Student: How does a binder cover a largely greasy, helical surface while also satisfying the polar groups scattered across it? That is the problem posed by this site on a nuclear transport factor 2 family protein from Gammaproteobacteria.

The target sequence is: MPADAQKNLVSDASVADYPLWLKRFIGTYQSLAVGPLDPLATLYHPQVQFQDPLHQVQGLESLLSYFAGLYSKLTQCKFQIDSVFYQGNSAALYWTMTYAHPQLNQGKPIRVEGHSLIRGEQDKVVYHRDYLDAGQMLYEHLPVVGALIRWVKGRASQ

The starting minibinder, 83 residues long, is: SSLVDERRAYIFSLLDRLEAGDGVEIEVLKAIAGFLLVFATAEESREFDEEVQRAQDTGNDSPSSIAAISRRHVDRIARRVNQ

Structure prediction before any mutation:
């Protein structure tokens, strides 16, 4: 049996103890791929608050529109949730995302490490914040804003 | 209001602060990069990048000039998305 399978059995026992909103979150994101985002819509409360380094988004309708904008252009998307810590109705999740976007990195895959703070109520996520290095995700791979990056750097050296 | 309109409004507020000398260059970069990633076509993004580069190459890259370029491109993209 491969080591990953035995490691997953230990993680599965821990997952069995998680509240429903957390189990669904983990399962849905680890199964996420390029395609319909309907499974994500079922995770979140209608009044969810979401943020990442780029945007703050209030409410499920706006969040789905935001995710559709992000994910519809991806040619590859994979999440691996590596560590989960939870207490009460809050959780911190360490993850690695591999994705490909035609405007980034010449369309080649990008690997980004990050973590999330999420808060659940009943069976829904009501708060979700992603923490990741925007430079690692965005700025290092974006010819599309290269000139603006250079302009900003020039101002900082003054 | 739509998400694109909310992001346009936020960017425009940051550009006002940029012109006022508030030191928000990084915030402007983040907001515009995110906007282009979500809403822009590859051609629209390239057009923005080329115009900013020309401004730098010709020395016409004051904060007000960069803000004007940014407003035009963000506004055009938002209008296309809303149609």

Tutor: It needs to match the surface in both shape and chemistry, since burying a polar group without a partner is costly. Every structure and outcome here is computed, and none is measured in an experiment.

Student: The first mutation is A40V, in a binder loop whose backbone hydrogen-bonds to the target's K73. What happens?

Tutor: Predicted binding is about the same, so the starting design remains the running best. The variant's placement is too uncertain to show what valine touches, though a backbone bond need not depend on the side chain.

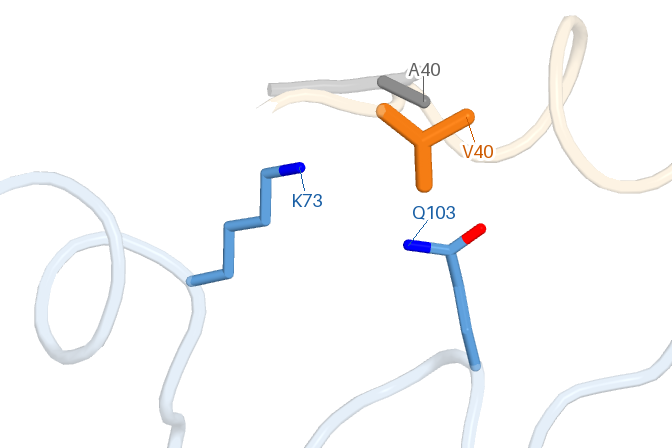
A40V near target K73 and Q103, with the old side chain gray, the new one orange and the target's residues blue. Throughout, dashed lines are the polar contacts of just the one model drawn; only those that persist from model to model count as bonds in the text.

Student: What about F48S with D61F? The binder's F48, in helix 3, rests against target L148, while its loop residue D61 touches target W151 and bonds to it through the backbone.

Tutor: This design is predicted to bind more weakly, and it has no reliable pose. Serine may leave L148 uncovered, but neither mutation is tested alone.

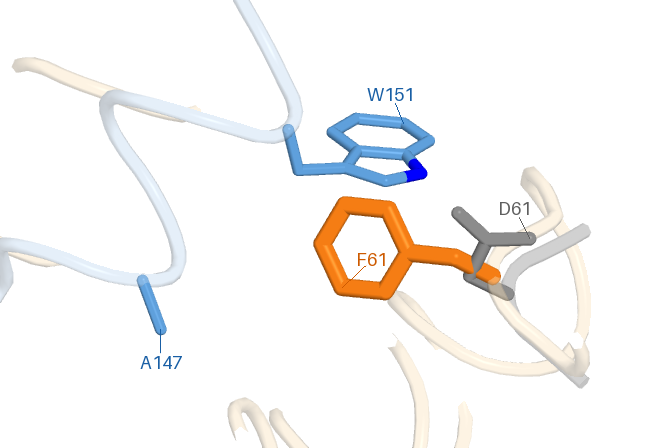
D61F laid onto the earlier design's pose, beside target A147 and W151.

Student: Next come R7L and A40K. In binder helix 1, R7 lies against target H55 and hydrogen-bonds to it and to the L54 backbone. A40 has its backbone bond to target K73.

Tutor: The prediction is weaker binding, so both are dropped. The new contacts are unclear. Losing arginine's hydrogen bonds could be responsible, as could placing a positive charge near target K73.

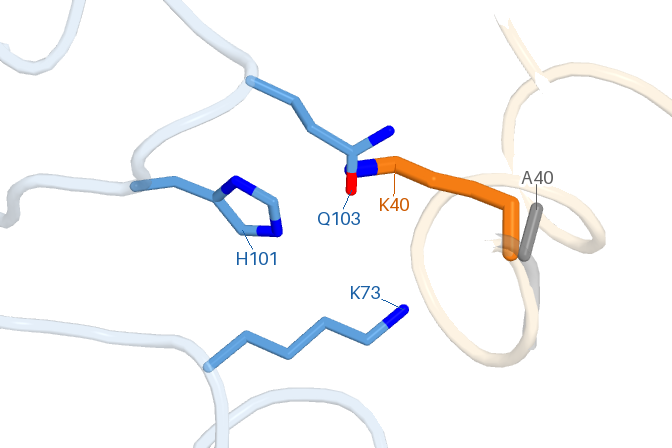
A40K superimposed on the earlier design's pose, with target K73, H101 and Q103.

Student: And A40Y alone, putting a large ring where the binder's backbone meets target K73?

Tutor: Predicted binding hardly moves, and alanine stays. Again the pose is uncertain, but valine and tyrosine together suggest that extra bulk here offers little.

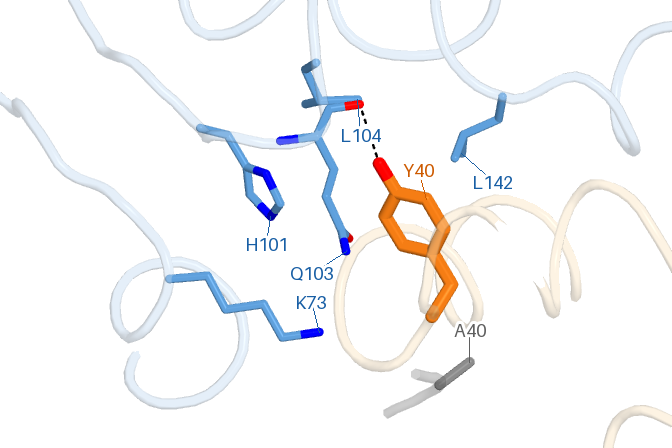
A40Y with target K73, H101, Q103, L104 and L142.

Student: In binder helix 3, Q56 hydrogen-bonds to the backbone of target A147 and W151 and leans on the tryptophan. What does Q56I do?

Tutor: It is predicted to bind about as tightly, and is not kept. Isoleucine touches both target residues without those hydrogen bonds, so nonpolar contact may make up for their loss.

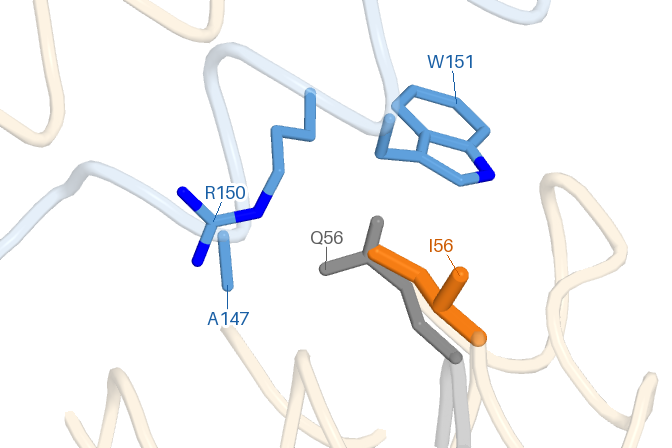
Q56I beside target A147, R150 and W151.

Student: Now R7M comes with K30S. The binder's R7 has its bonds to target L54 and H55, while K30, in helix 2, only grazes target P53, L54 and Y139.

Tutor: This pair is predicted to bind more tightly and becomes the running best. M7 nestles against target H55 and Y66, S30 brushes P53 and L54, and binder Y10 gains contact with H55. Meanwhile, binder L37 loses its backbone bond to target K73, and binder A42 leaves target Q103. Flexible methionine may suit the aromatic rings, and serine may fit better than a long, charged lysine, but the credit cannot be divided.

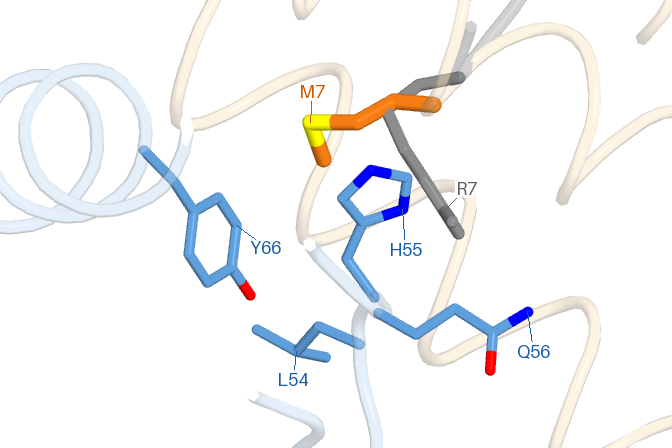
R7M among target L54, H55, Q56 and Y66.

Student: With those two carried forward, the binder's Q56 simply rests on target W151. How does Q56M fare?

Tutor: There is no real change in predicted binding, so glutamine stays. Methionine reaches target R150 and W151, while binder Q53 loses contact with target A147. As with isoleucine, the position seems tolerant of side chains that keep touching the tryptophan.

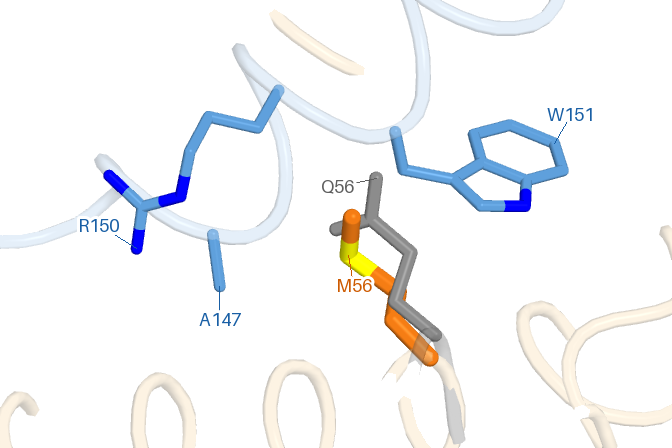
Q56M beside target A147, R150 and W151.

Student: What of E6F plus I32A? In binder helix 1, E6 only skims target H55 and S62. In helix 2, I32 sits against target L148.

Tutor: The design is predicted to bind far more weakly, with no dependable pose to inspect. Shrinking I32 plausibly opens a gap beside L148, although the new phenylalanine could also contribute.

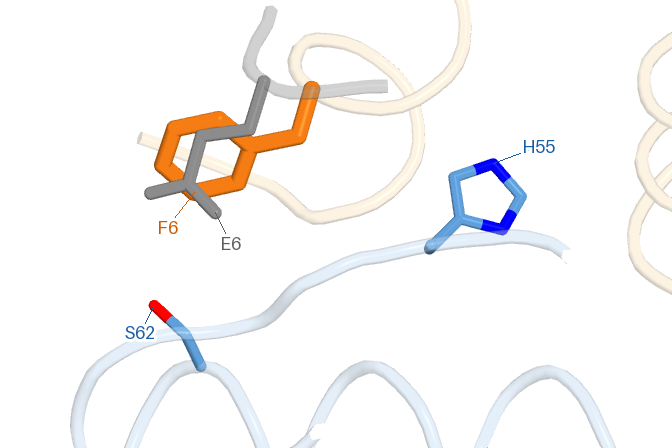
E6F near target H55 and S62.

Student: The binder's M7 lies against target H55 and Y66. What follows from M7K?

Tutor: Weaker binding is predicted, and methionine is retained. Lysine cannot be placed with confidence. It is similarly long and flexible, so its charge is the likely difficulty, perhaps sitting near the rings without the hydrogen bonds that arginine makes.

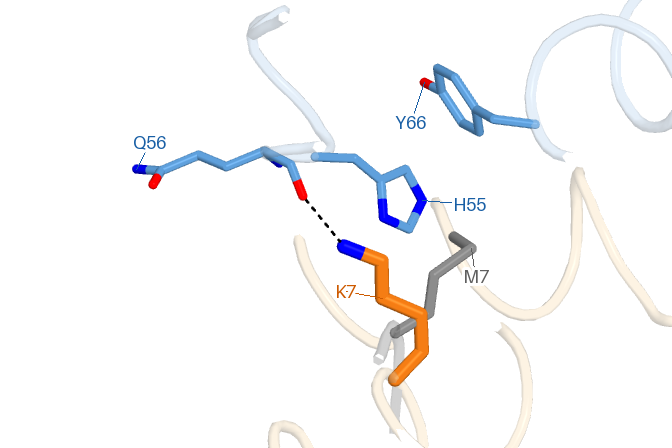
M7K with target H55, Q56 and Y66.

Student: In binder helix 2, V38 contacts target G69 and L70. What does V38I bring?

Tutor: It is predicted to bind more tightly and joins the running best. Isoleucine keeps both contacts and also reaches target Y66, while binder Y10 picks up target Q56. Glycine has no side chain, so the surface at G69 probably leaves room for the added carbon.

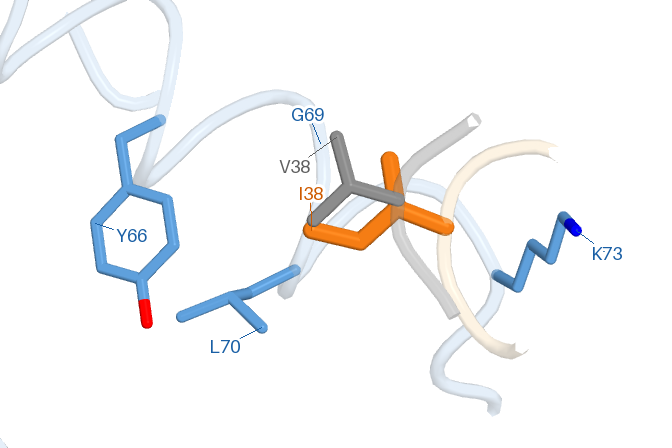
V38I against target Y66, G69, L70 and K73.

Student: In the same helix, the binder's I26 makes only glancing contact with target Y139 and V152. How about I26Q?

Tutor: Tighter binding is predicted, making this the running best. Glutamine itself still only grazes those residues, but binder S30 gains a backbone hydrogen bond to target Y139, and binder A33 settles against that tyrosine. The benefit may be indirect, through the seating of helix 2, since glutamine's own contacts do not explain it.

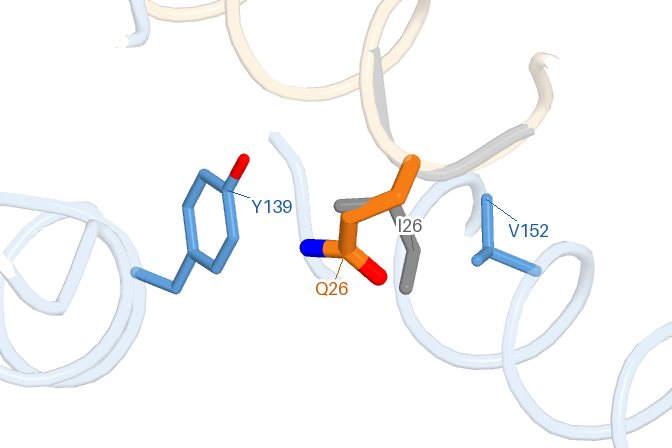
I26Q near target Y139 and V152.

Student: Next are A42K in binder helix 3 and N60D in a binder loop. Neither original residue has a consistent target contact at this stage.

Tutor: Predicted binding stays level, and neither is adopted. K42 just brushes target Q103 and D60 finds no lasting partner, so both charges probably remain mostly in water.

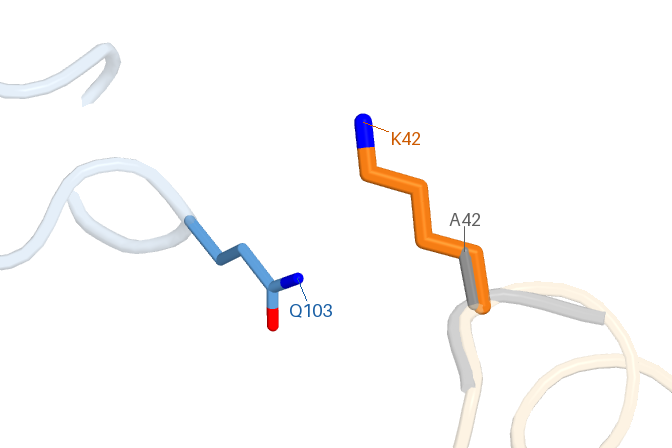
A42K beside target Q103.

Student: And D22E, at a binder loop position that also lacks a stable contact with the target?

Tutor: That leaves predicted binding essentially unchanged, and aspartate stays. Glutamate carries the same charge a little farther out and still engages nothing steadily.

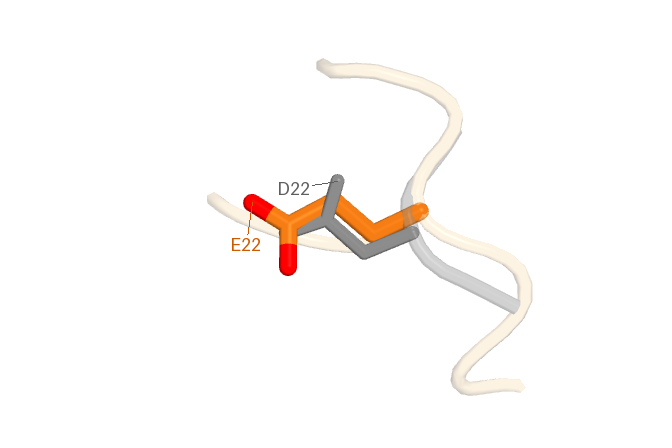
D22E, with no target residue close enough to be drawn.

Student: What does A42K do by itself, replacing that unengaged alanine in binder helix 3?

Tutor: It is predicted to bind much like the running best, which stands. The lysine makes no lasting target contact. Binder I38 loses touch with target Y66, apparently at little cost, so that contact alone may not explain the effect of V38I.

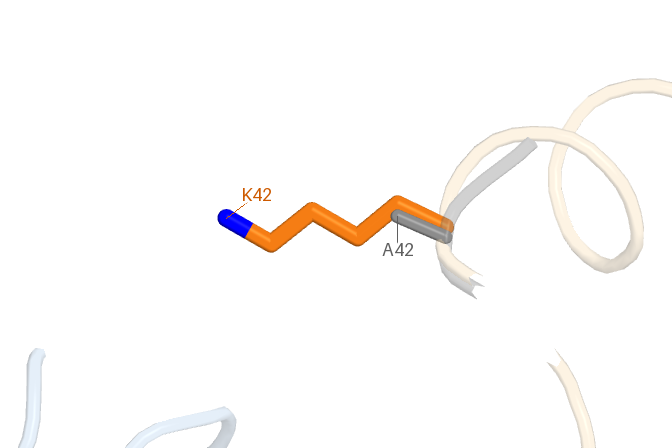
A42K, with no target residue near enough to show.

Student: In binder helix 2, E25 lies against target W151, V152 and R155, forming a salt bridge with the arginine. What happens with E25R?

Tutor: This one is predicted to bind more weakly. R25 still touches target W151 and V152 and hydrogen-bonds to the W151 backbone, but the salt bridge is gone, and binder P63 also loses target R155. The likely cause is that a positive charge now sits where R155 favors a negative one.

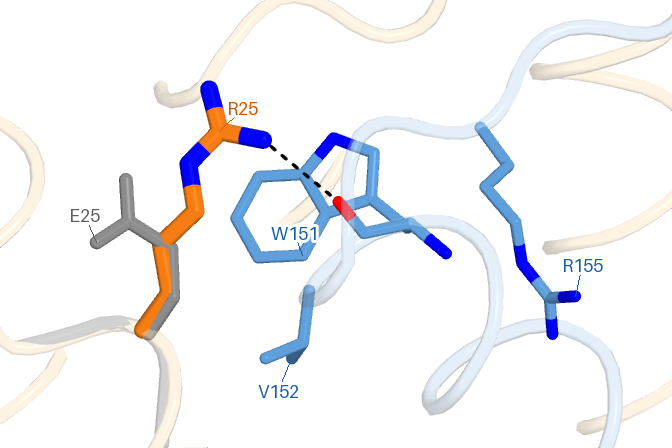
E25R with target W151, V152 and R155.

Student: The binder's I66, in helix 4, touches target W151. How does I66L compare?

Tutor: Predicted binding weakens, so isoleucine stays. Leucine keeps W151 and adds target L148, while binder L3 loses target S65. Moving the branch point may shift how the helices sit, but the contacts give no clear explanation.

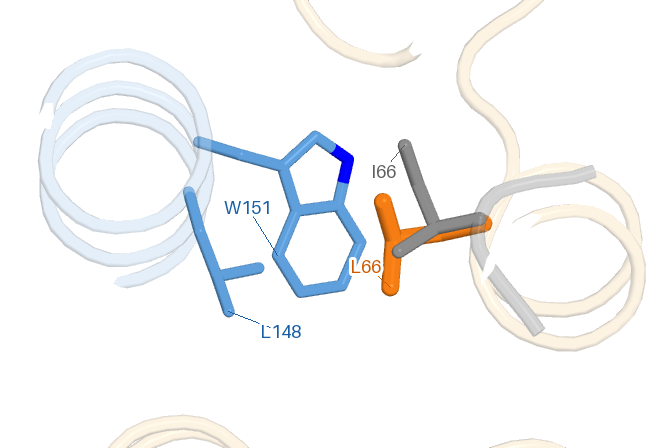
I66L beside target L148 and W151.

Student: In helix 2, the binder's S30 now hydrogen-bonds to target Y139 through both backbone and side chain. What about S30I?

Tutor: It is predicted to bind far more weakly. Isoleucine contacts target P53, L54 and L138. Binder L29 gains target V145, and binder L37 gains target L142 and a backbone bond to K73. Yet the bonds to Y139 vanish, as does binder A33's contact with it. The added greasy contact apparently cannot replace that arrangement.

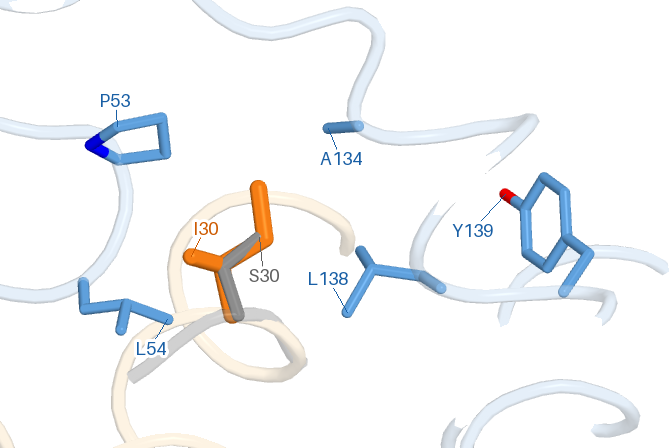
S30I among target P53, L54, A134, L138 and Y139.

Student: Suppose Y10S accompanies S30I. In binder helix 1, Y10 rests on target H55 and Q56, and S30 has its bonds to target Y139.

Tutor: Much weaker binding than the running best is again predicted. S10 scarcely reaches H55, and I30 meets target P53, L54 and A134 in place of Y139. Binder L29 and A33 gain target V145, but A33 loses Y139 and binder L3 loses target S65. Since S30I alone causes a large drop, the share due to Y10S is unclear.

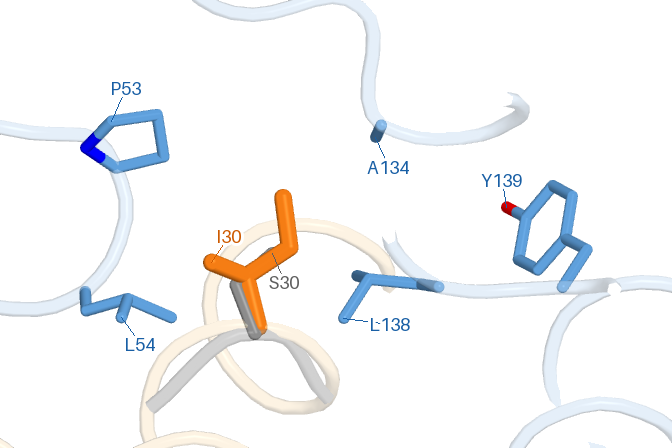
S30I in the paired design, with target P53, L54, A134, L138 and Y139.

Student: Which design comes out best overall?

Tutor: The one carrying R7M, I26Q, K30S and V38I. It is predicted to bind far more tightly than the start, and its interface is modelled with confidence.

Its sequence is: SSLVDEMRAYIFSLLDRLEAGDGVEQEVLSAIAGFLLIFATAEESREFDEEVQRAQDTGNDSPSSIAAISRRHVDRIARRVNQ

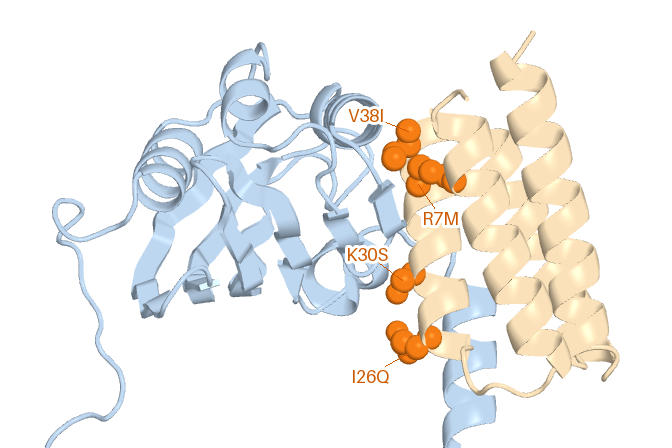
The whole final complex, with the target pale blue, the binder pale orange and the side chains that differ from the start as orange spheres.

Student: So what does this target want from a binder?

Tutor: The predictions favor well-fitted nonpolar side chains with a few precisely placed polar ones. Around target H55, Y66, G69 and L70, that means methionine at binder position 7 and isoleucine at 38, supported by L3 and Y10. Binder L29, I32 and F48 cover target L148, while binder L18, Q56, D61 and I66 surround target W151, though several of these are never varied alone.

Among polar residues, the predictions favor a small serine at binder position 30 to bond with target Y139, glutamine nearby at 26, and glutamate at 25 opposite target R155. Binder D49 bonds to the backbone of target G146 and A147, and binder Q53 to target R150, but neither is tested.

They argue against lysine at binder position 7, arginine at 25, isoleucine at 30 and leucine at 66. Shrinking I32 or F48 looks risky too, on evidence from paired mutations only. The substitutions tried at 22, 40, 42, 56 and 60 bring no predicted gain.